Client: The target is a JAB domain-containing protein from Acidianus: MGSIERCGIIVDGVFYEVDNISSNPYEFIMNPEEFYSIIKNGKELQAIVHTHVKSCTPSDFDVENMKIWKVYWIIISSDCIKAYKYSSSLGVIEVDINSLPFEVSDNFFVKLLK

The starting minibinder is: MTNIQIAVALYFAAYELKKTGSPEKAKAKILKDYGDPKVLALADPVLDAYLALVEKFKKDPNPDKPYQEITIVIHRMVEEAYN

Folding the sequences together gives this model.
Amino acid sequence: MGSIERCGIIVDGVFYEVDNISSNPYEFIMNPEEFYSIIKNGKELQAIVHTHVKSCTPSDFDVENMKIWKVYWIIISSDCIKAYKYSSSLGVIEVDINSLPFEVSDNFFVKLLK
Amino acid sequence: MTNIQIAVALYFAAYELKKTGSPEKAKAKILKDYGDPKVLALADPVLDAYLALVEKFKKDPNPDKPYQEITIVIHRMVEEAYN
């Protein structure tokens, strides 16, 4: 077993946890078969979600992936939940969770953290 | 299909190649499940790029390195082809 991070996606307003297949404890790689099976029927990928042990600050690995997957990113830790997106002019910027075009459900985040 | 969906399908094709060691099996899986012309048009170059990344990072201690790197290549190819 490699990573301790959990991850998932929000598609058409619904959260789906996806298995993390990373061999690195502080990175995540979403299982691509699960990932594709969720989005393949014309559904909109709205966000990528993953956990950190501490802090909601994006790692360098997270920042590089935000440049690639230009959707909302949600990072969840024991004491915070923060949202981000990548702007080509500004870099990674924090986004107000209440401004997101989908609900951030407490039942998912409670399950991931506690 | 959107560019994100095309990218995820190609990412899945690379994962099939990682698992099976066979470009033919990876393409067969994608054709069976995702016969979209935009995915199929990029399948061979993506799988070739993945194999090149495996060679490039053969001494890297992180076994995920080629698979992490293919995401960058896929994104570039999809943007170049479909933007």

Where do they meet?

Consultant: Binder helix 1 lies against target Pro32, Phe35, Tyr36, Ile39 and Trp69, with helix 2 also reaching Tyr36. Helix 4 spans polar Ser23 and Glu27 and hydrophobic Ile29, Phe61 and Ile68 on the target. All structures and outcomes here are computed predictions, untested by experiment.

Client: Each round is compared with the baseline, the best design so far. Binder Ile4 touches target Leu45. Is binding better after Ile4 to Val, or not?

Consultant: Not better; it's predicted to be about the same. Valine still reaches Leu45, so the extra carbon seems dispensable. Only improvements carry forward, so the baseline stays.

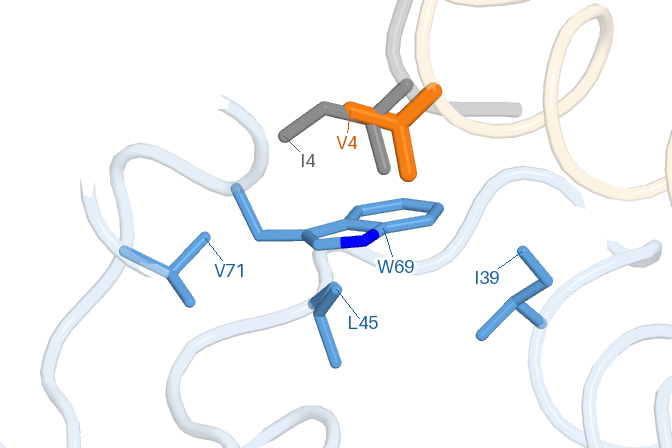
Binder Ile4 to Val, with the old side chain gray, the new one orange, and target residues, including Leu45 and Trp69, blue. In every panel, a dashed line is a polar contact in that particular model; the text follows the consensus of the predictions, so the two can differ.

Client: Binder Val8 sits among target Phe35, Tyr36, Ile39 and Trp69, and binder Tyr34 meets target Tyr36. With Val8 to Tyr and Tyr34 to Thr, would binding remain the same?

Consultant: No, it's predicted to decrease. Tyr8 loses target Tyr36 and Ile39. Its ring may fit poorly there, though either swap could contribute.

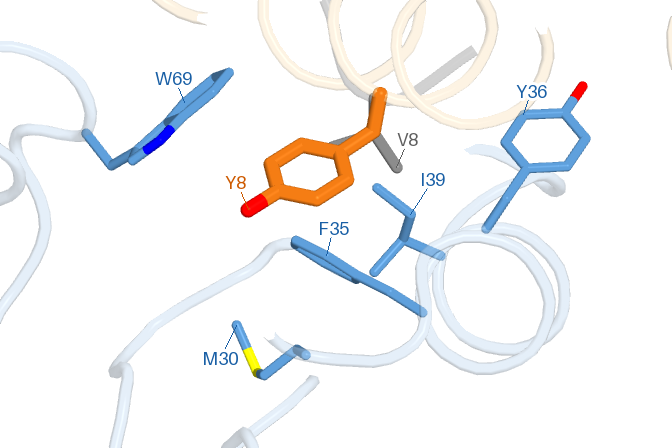
Val8 to Tyr beside target Phe35, Tyr36, Ile39 and Trp69.

Client: Binder Ala9 touches target Tyr36, while binder Arg76 has no lasting contact. Are Ala9 to Pro and Arg76 to Glu tolerated together without loss of affinity?

Consultant: No, predicted affinity drops. Pro9 still meets Tyr36, and Glu76 stays unengaged. Proline lacks the backbone hydrogen a helix relies on and may distort helix 1, but the charge reversal could also matter.

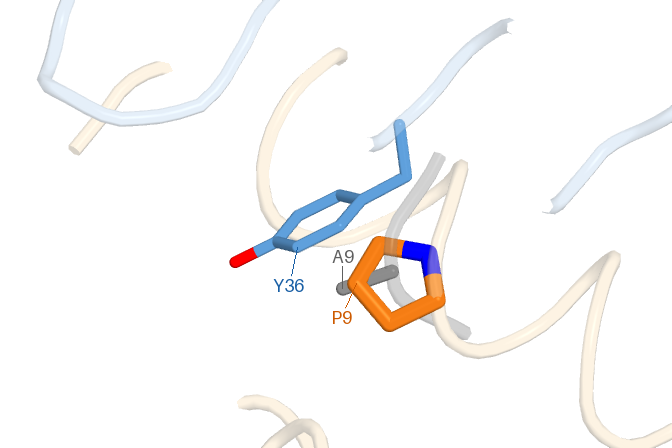
Ala9 to Pro beside target Tyr36.

Client: Binder Tyr15 rests against target Ile21 and Pro32. What follows from Tyr15 to Leu?

Consultant: Decline, and the predicted drop is large. Leucine keeps both partners, but binder Val8 and Thr71 lose target Trp69, among other shifts. The broad ring may help seat the whole binder.

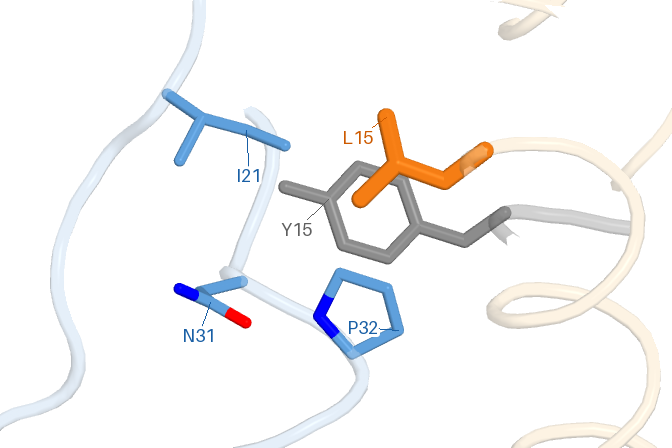
Tyr15 to Leu beside target Ile21 and Pro32.

Client: Binder Ala9 meets target Tyr36, and binder Asn62 grazes target Ser23 and Glu27. What's Ala9 to Tyr with Asn62 to Leu likely to do to binding?

Consultant: Diminish it, the predictions say. Tyr9 adds target Lys40, while Leu62 only brushes target Asn24. The ring may be too bulky, or leucine may suit that polar loop poorly.

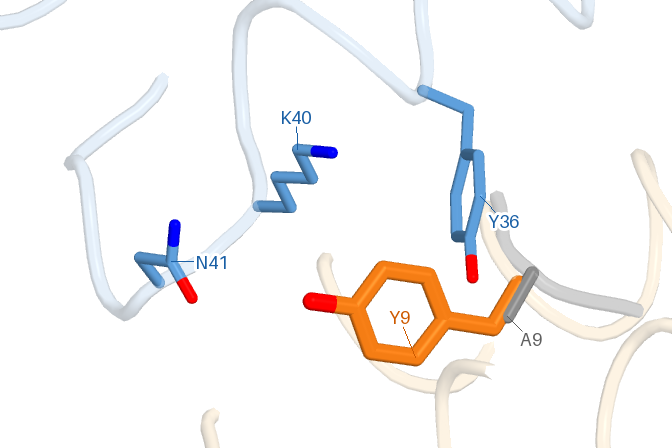
Ala9 to Tyr beside target Tyr36 and Lys40.

Client: Binder Gln5 lies against target Ile39 and hydrogen-bonds to its backbone. Is binding better after Gln5 to Asn?

Consultant: No, essentially unchanged in the prediction. The shorter amide bonds to the backbones of target Ile39 and Lys43, perhaps offsetting the lost packing.

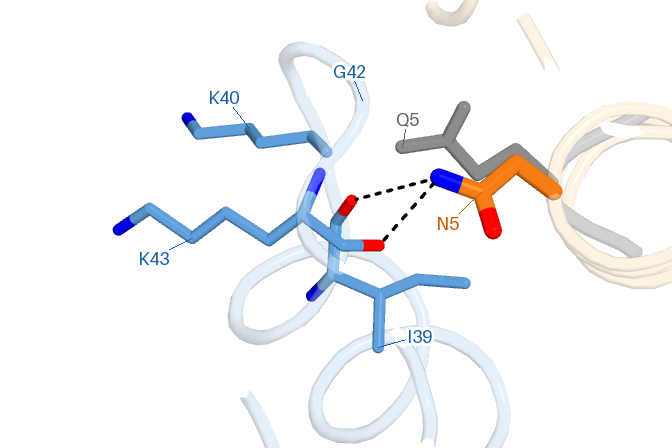
Gln5 to Asn beside target Ile39 and Lys43.

Client: Binder Gln68 hydrogen-bonds to target Glu27 and touches Phe61. If Gln68 to Ile were the only difference from the baseline, would binding remain the same?

Consultant: Yes, modelled binding would stay about level. Isoleucine gives up the bond but contacts target Ile29 and Phe61, apparently an even trade.

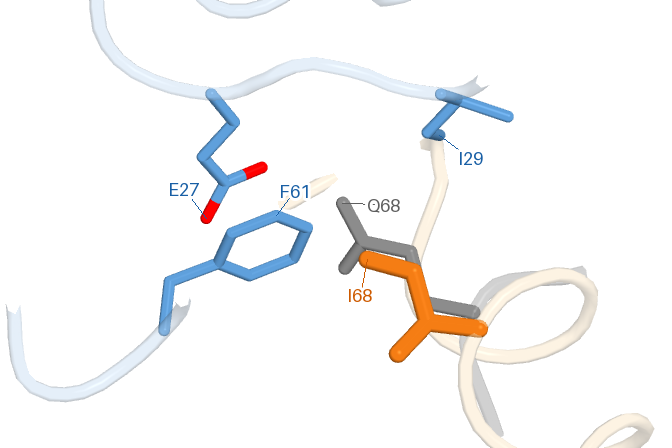
Gln68 to Ile beside target Glu27, Ile29 and Phe61.

Client: Binder Val8 occupies the hydrophobic patch around target Phe35, and binder Tyr67 covers target Ile29. Is Val8 to Met with Tyr67 to Val tolerated?

Consultant: No, computed affinity falls. Met8 loses target Tyr36, while Val67 keeps Ile29. A longer chain at position 8 or thinner coverage at 67 could be responsible.

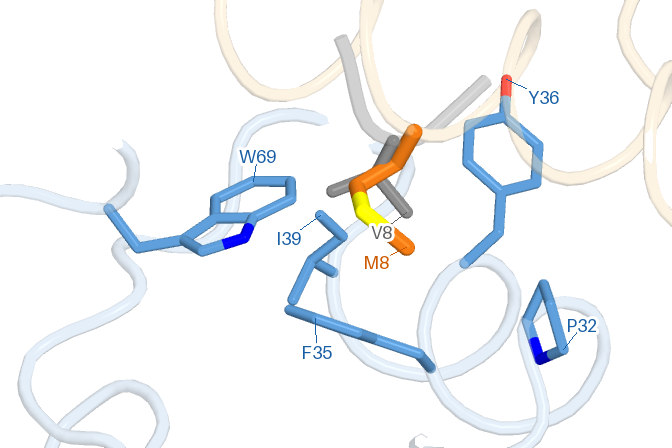
Val8 to Met beside target Phe35, Tyr36, Ile39 and Trp69.

Client: Binder Met1 leans on target Tyr36. What's the binding consequence of Met1 to Val?

Consultant: Negligible, as modelled. Valine holds no consistent contact, suggesting that this terminal position contributes little.

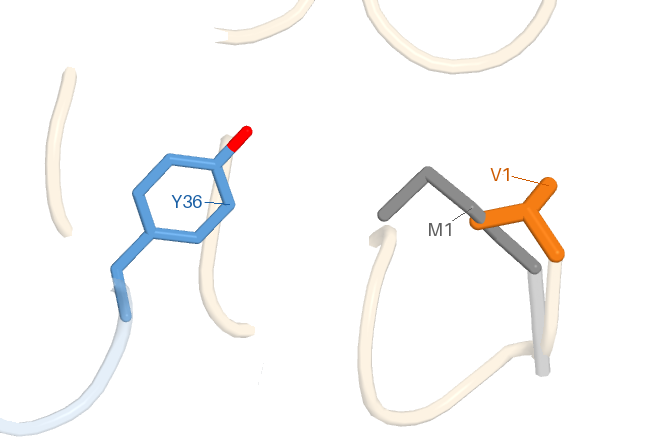
Met1 to Val near target Tyr36.

Client: Back to binder Val8, among target Phe35, Tyr36, Ile39 and Trp69. What's Val8 to Phe alone likely to do?

Consultant: Sharply diminish predicted binding. The binder can no longer be placed reliably, so there are no contacts to read. The ring probably overfills the space that valine fits.

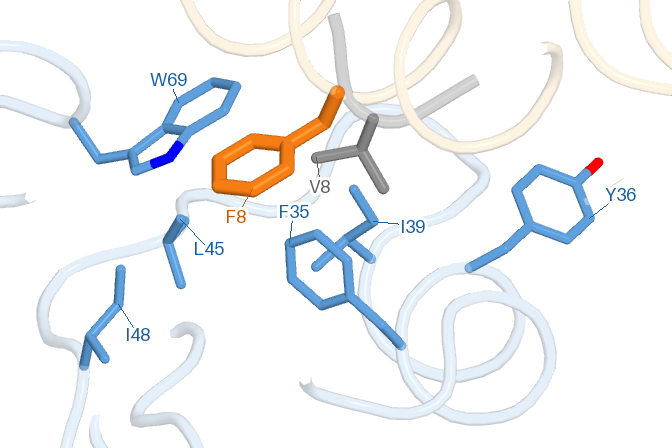
Val8 to Phe with target Phe35, Tyr36, Ile39 and Trp69.

Client: Binder Phe12 covers target Pro32 and Glu33. Is binding better after Phe12 to Met, or not?

Consultant: Not better; predicted binding is about unchanged. Methionine keeps both partners. Binder Lys29 gains a salt bridge to target Glu33 while binder Thr71 loses its packing, changes that may cancel.

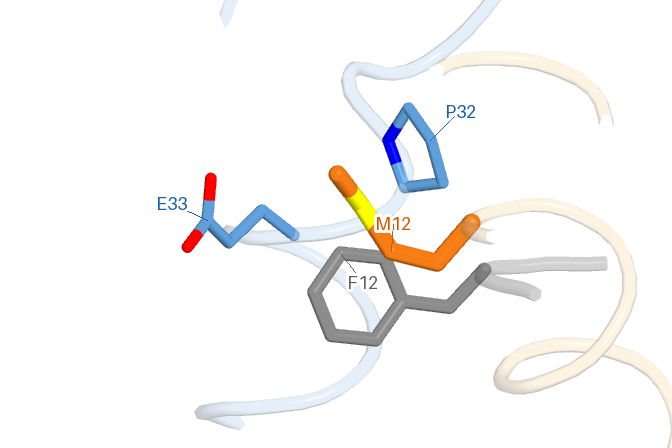
Phe12 to Met beside target Pro32 and Glu33.

Client: Binder Val8 sits in the patch around target Phe35, and binder Pro63 skims target Ser23. With Val8 to Tyr and Pro63 to His, would binding remain the same?

Consultant: No, it's predicted to be far worse, with no dependable bound arrangement. His63 may contribute, but every larger residue tried at position 8 accompanies a loss, which points to crowding.

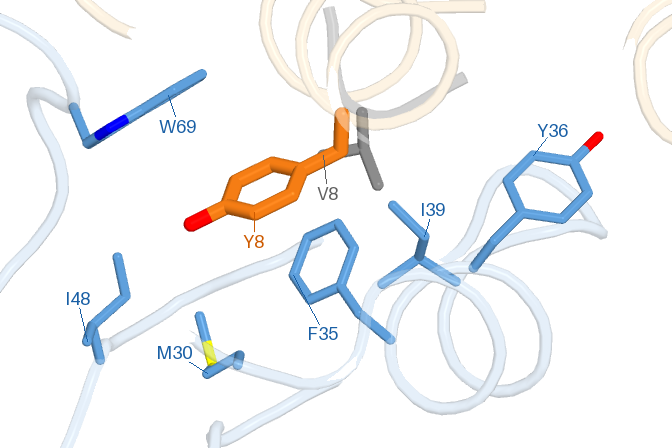
Val8 to Tyr with target Phe35, Ile39, Ile48 and Trp69.

Client: Binder Ala7 has no regular partner on the target. Is Ala7 to Gly tolerated without loss of affinity?

Consultant: Yes, affinity is expected to stay about the same. Glycine makes no lasting contact either, and the helix seems to tolerate its flexibility.

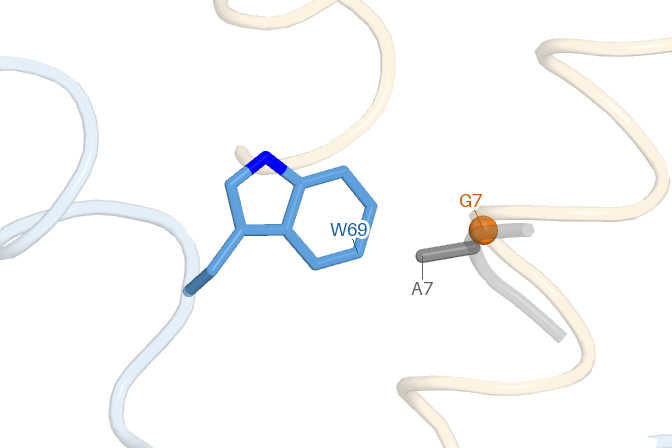
Ala7 to Gly near target Trp69.

Client: Binder Lys19 only just reaches target Glu33. What's the effect of Lys19 to Met?

Consultant: None to speak of is predicted. Methionine doesn't engage the target, so that glancing charge contact probably adds little.

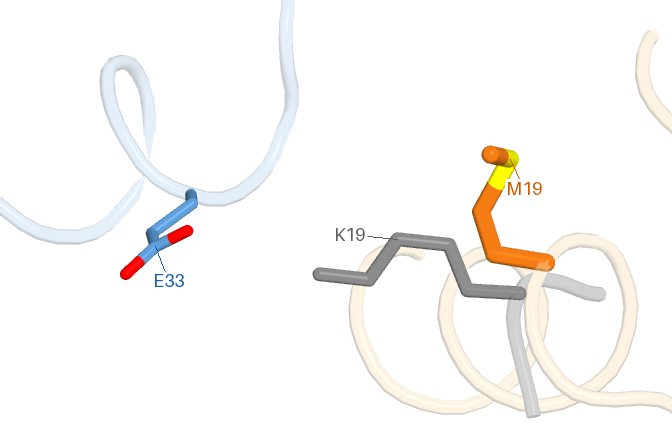
Lys19 to Met near target Glu33.

Client: Binder Tyr34, on helix 2, rests on target Tyr36. What's Tyr34 to Val likely to do?

Consultant: Greatly enhance predicted binding, making this the new baseline. Valine keeps Tyr36, which binder Phe12 now also reaches, and binder Lys29 forms a salt bridge with target Glu33, although binder Thr71 loses its packing. The compact side chain may let the helices settle better around Tyr36. In the earlier pairing, Tyr8 may mask any similar benefit from threonine.

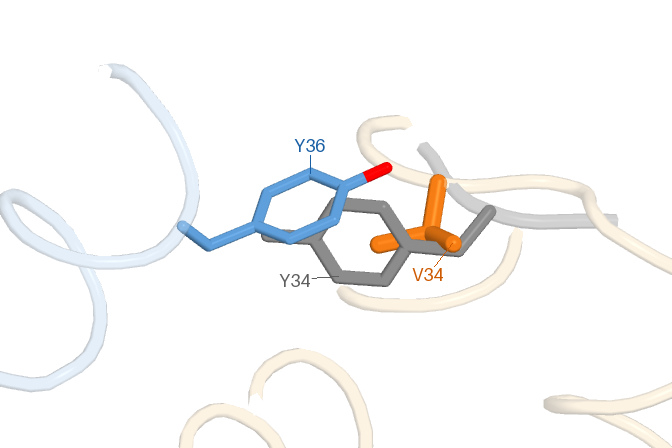
Tyr34 to Val beside target Tyr36.

Client: Binder Val34 touches target Tyr36. Binder Asp64 hydrogen-bonds to target Ser22 and Ser23, touches Ile29 and lies near like-charged Glu27. Is binding better after Val34 to Ile with Asp64 to Ile?

Consultant: No, it's predicted to be worse. Both positions keep their packing, but Ile64 cannot bond to the serines. That is a plausible cause, though added bulk at 34 may also count.

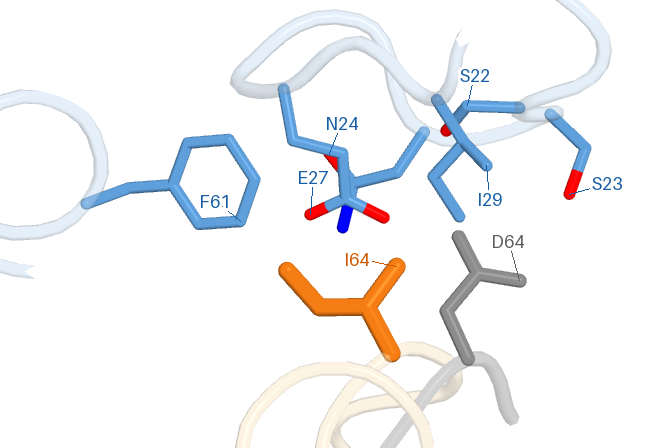
Asp64 to Ile beside target Ser22, Ser23 and Ile29.

Client: Binder Ala9 contacts target Tyr36, and binder Pro63 brushes target Ser23. With Ala9 to Leu and Pro63 to Thr, would binding remain the same?

Consultant: Yes, roughly, in the prediction. Both keep their partners, but binder Val34 loses target Tyr36, so leucine may just replace one contact with another.

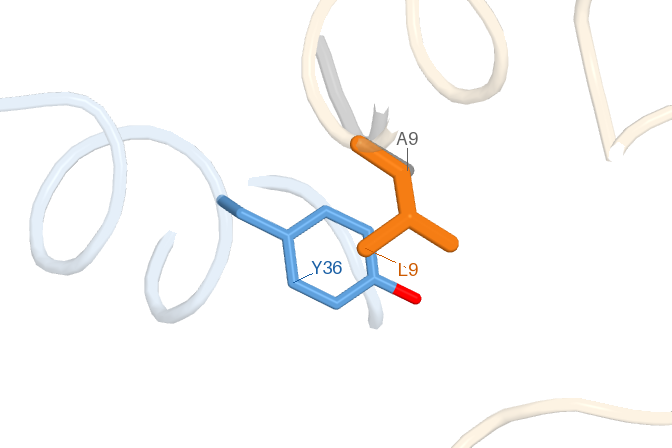
Ala9 to Leu beside target Tyr36.

Client: Binder Phe12 spans target Pro32, Glu33 and Tyr36, and binder Ile72 meets target Ile68. Is Phe12 to Trp with Ile72 to Phe tolerated without loss of affinity?

Consultant: Yes, and predicted affinity even improves, so both join the baseline. Trp12 keeps the same partners and Phe72 adds target Glu64, though binder Lys29 loses its salt bridge. Larger aromatic faces probably bury more surface, but neither swap can take sole credit.

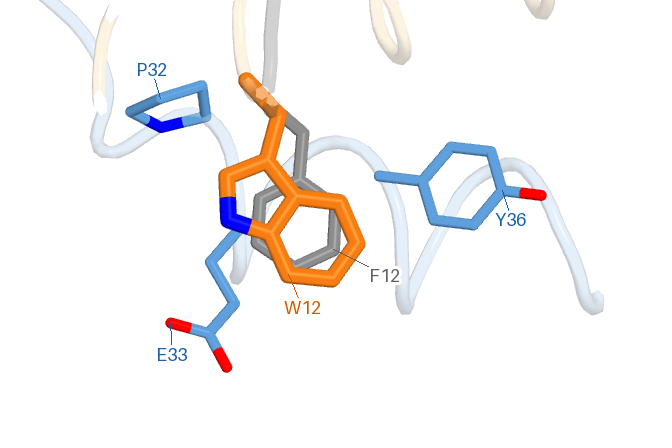
Phe12 to Trp beside target Pro32, Glu33 and Tyr36.

Client: Binder Asp64 still bonds to target Ser22 and Ser23. What follows from Asp64 to Tyr?

Consultant: Decline, by prediction. Tyrosine bonds to the backbone of target Ile21 and lies against Ser22 and Ile29, which apparently cannot make up for the lost serine bonds.

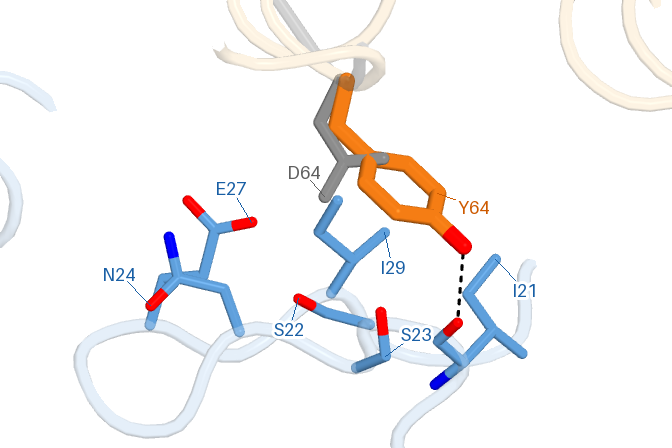
Asp64 to Tyr beside target Ile21, Ser22, Ser23 and Ile29.

Client: Which design ranks best overall?

Consultant: The one carrying Tyr34 to Val, Phe12 to Trp and Ile72 to Phe, predicted to bind far better than the start: MTNIQIAVALYWAAYELKKTGSPEKAKAKILKDVGDPKVLALADPVLDAYLALVEKFKKDPNPDKPYQEITFVIHRMVEEAYN

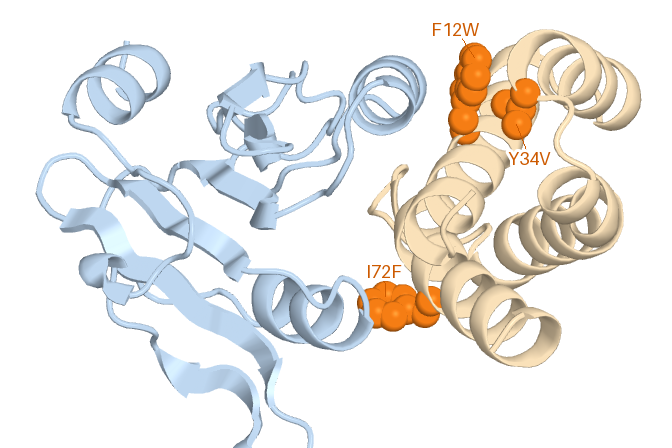
The final complex, target pale blue and binder pale orange, with side chains that differ from the start as orange spheres.

Client: So what does this target want from a binder?

Consultant: The predictions favor compact valines at binder position 8, against target Phe35, Ile39 and Trp69, and at 34, against target Tyr36. They favor binder Tyr15 over target Ile21 and Pro32, binder Asp64 bonding to the serine loop, and large aromatics at 12 and 72, judged as a pair. Binder positions 1, 4, 5, 7, 19 and 68 tolerate the swaps tried. The predictions argue against bulk at 8, leucine at 15, losing the serine bonds at 64 and, less certainly, proline or tyrosine at 9.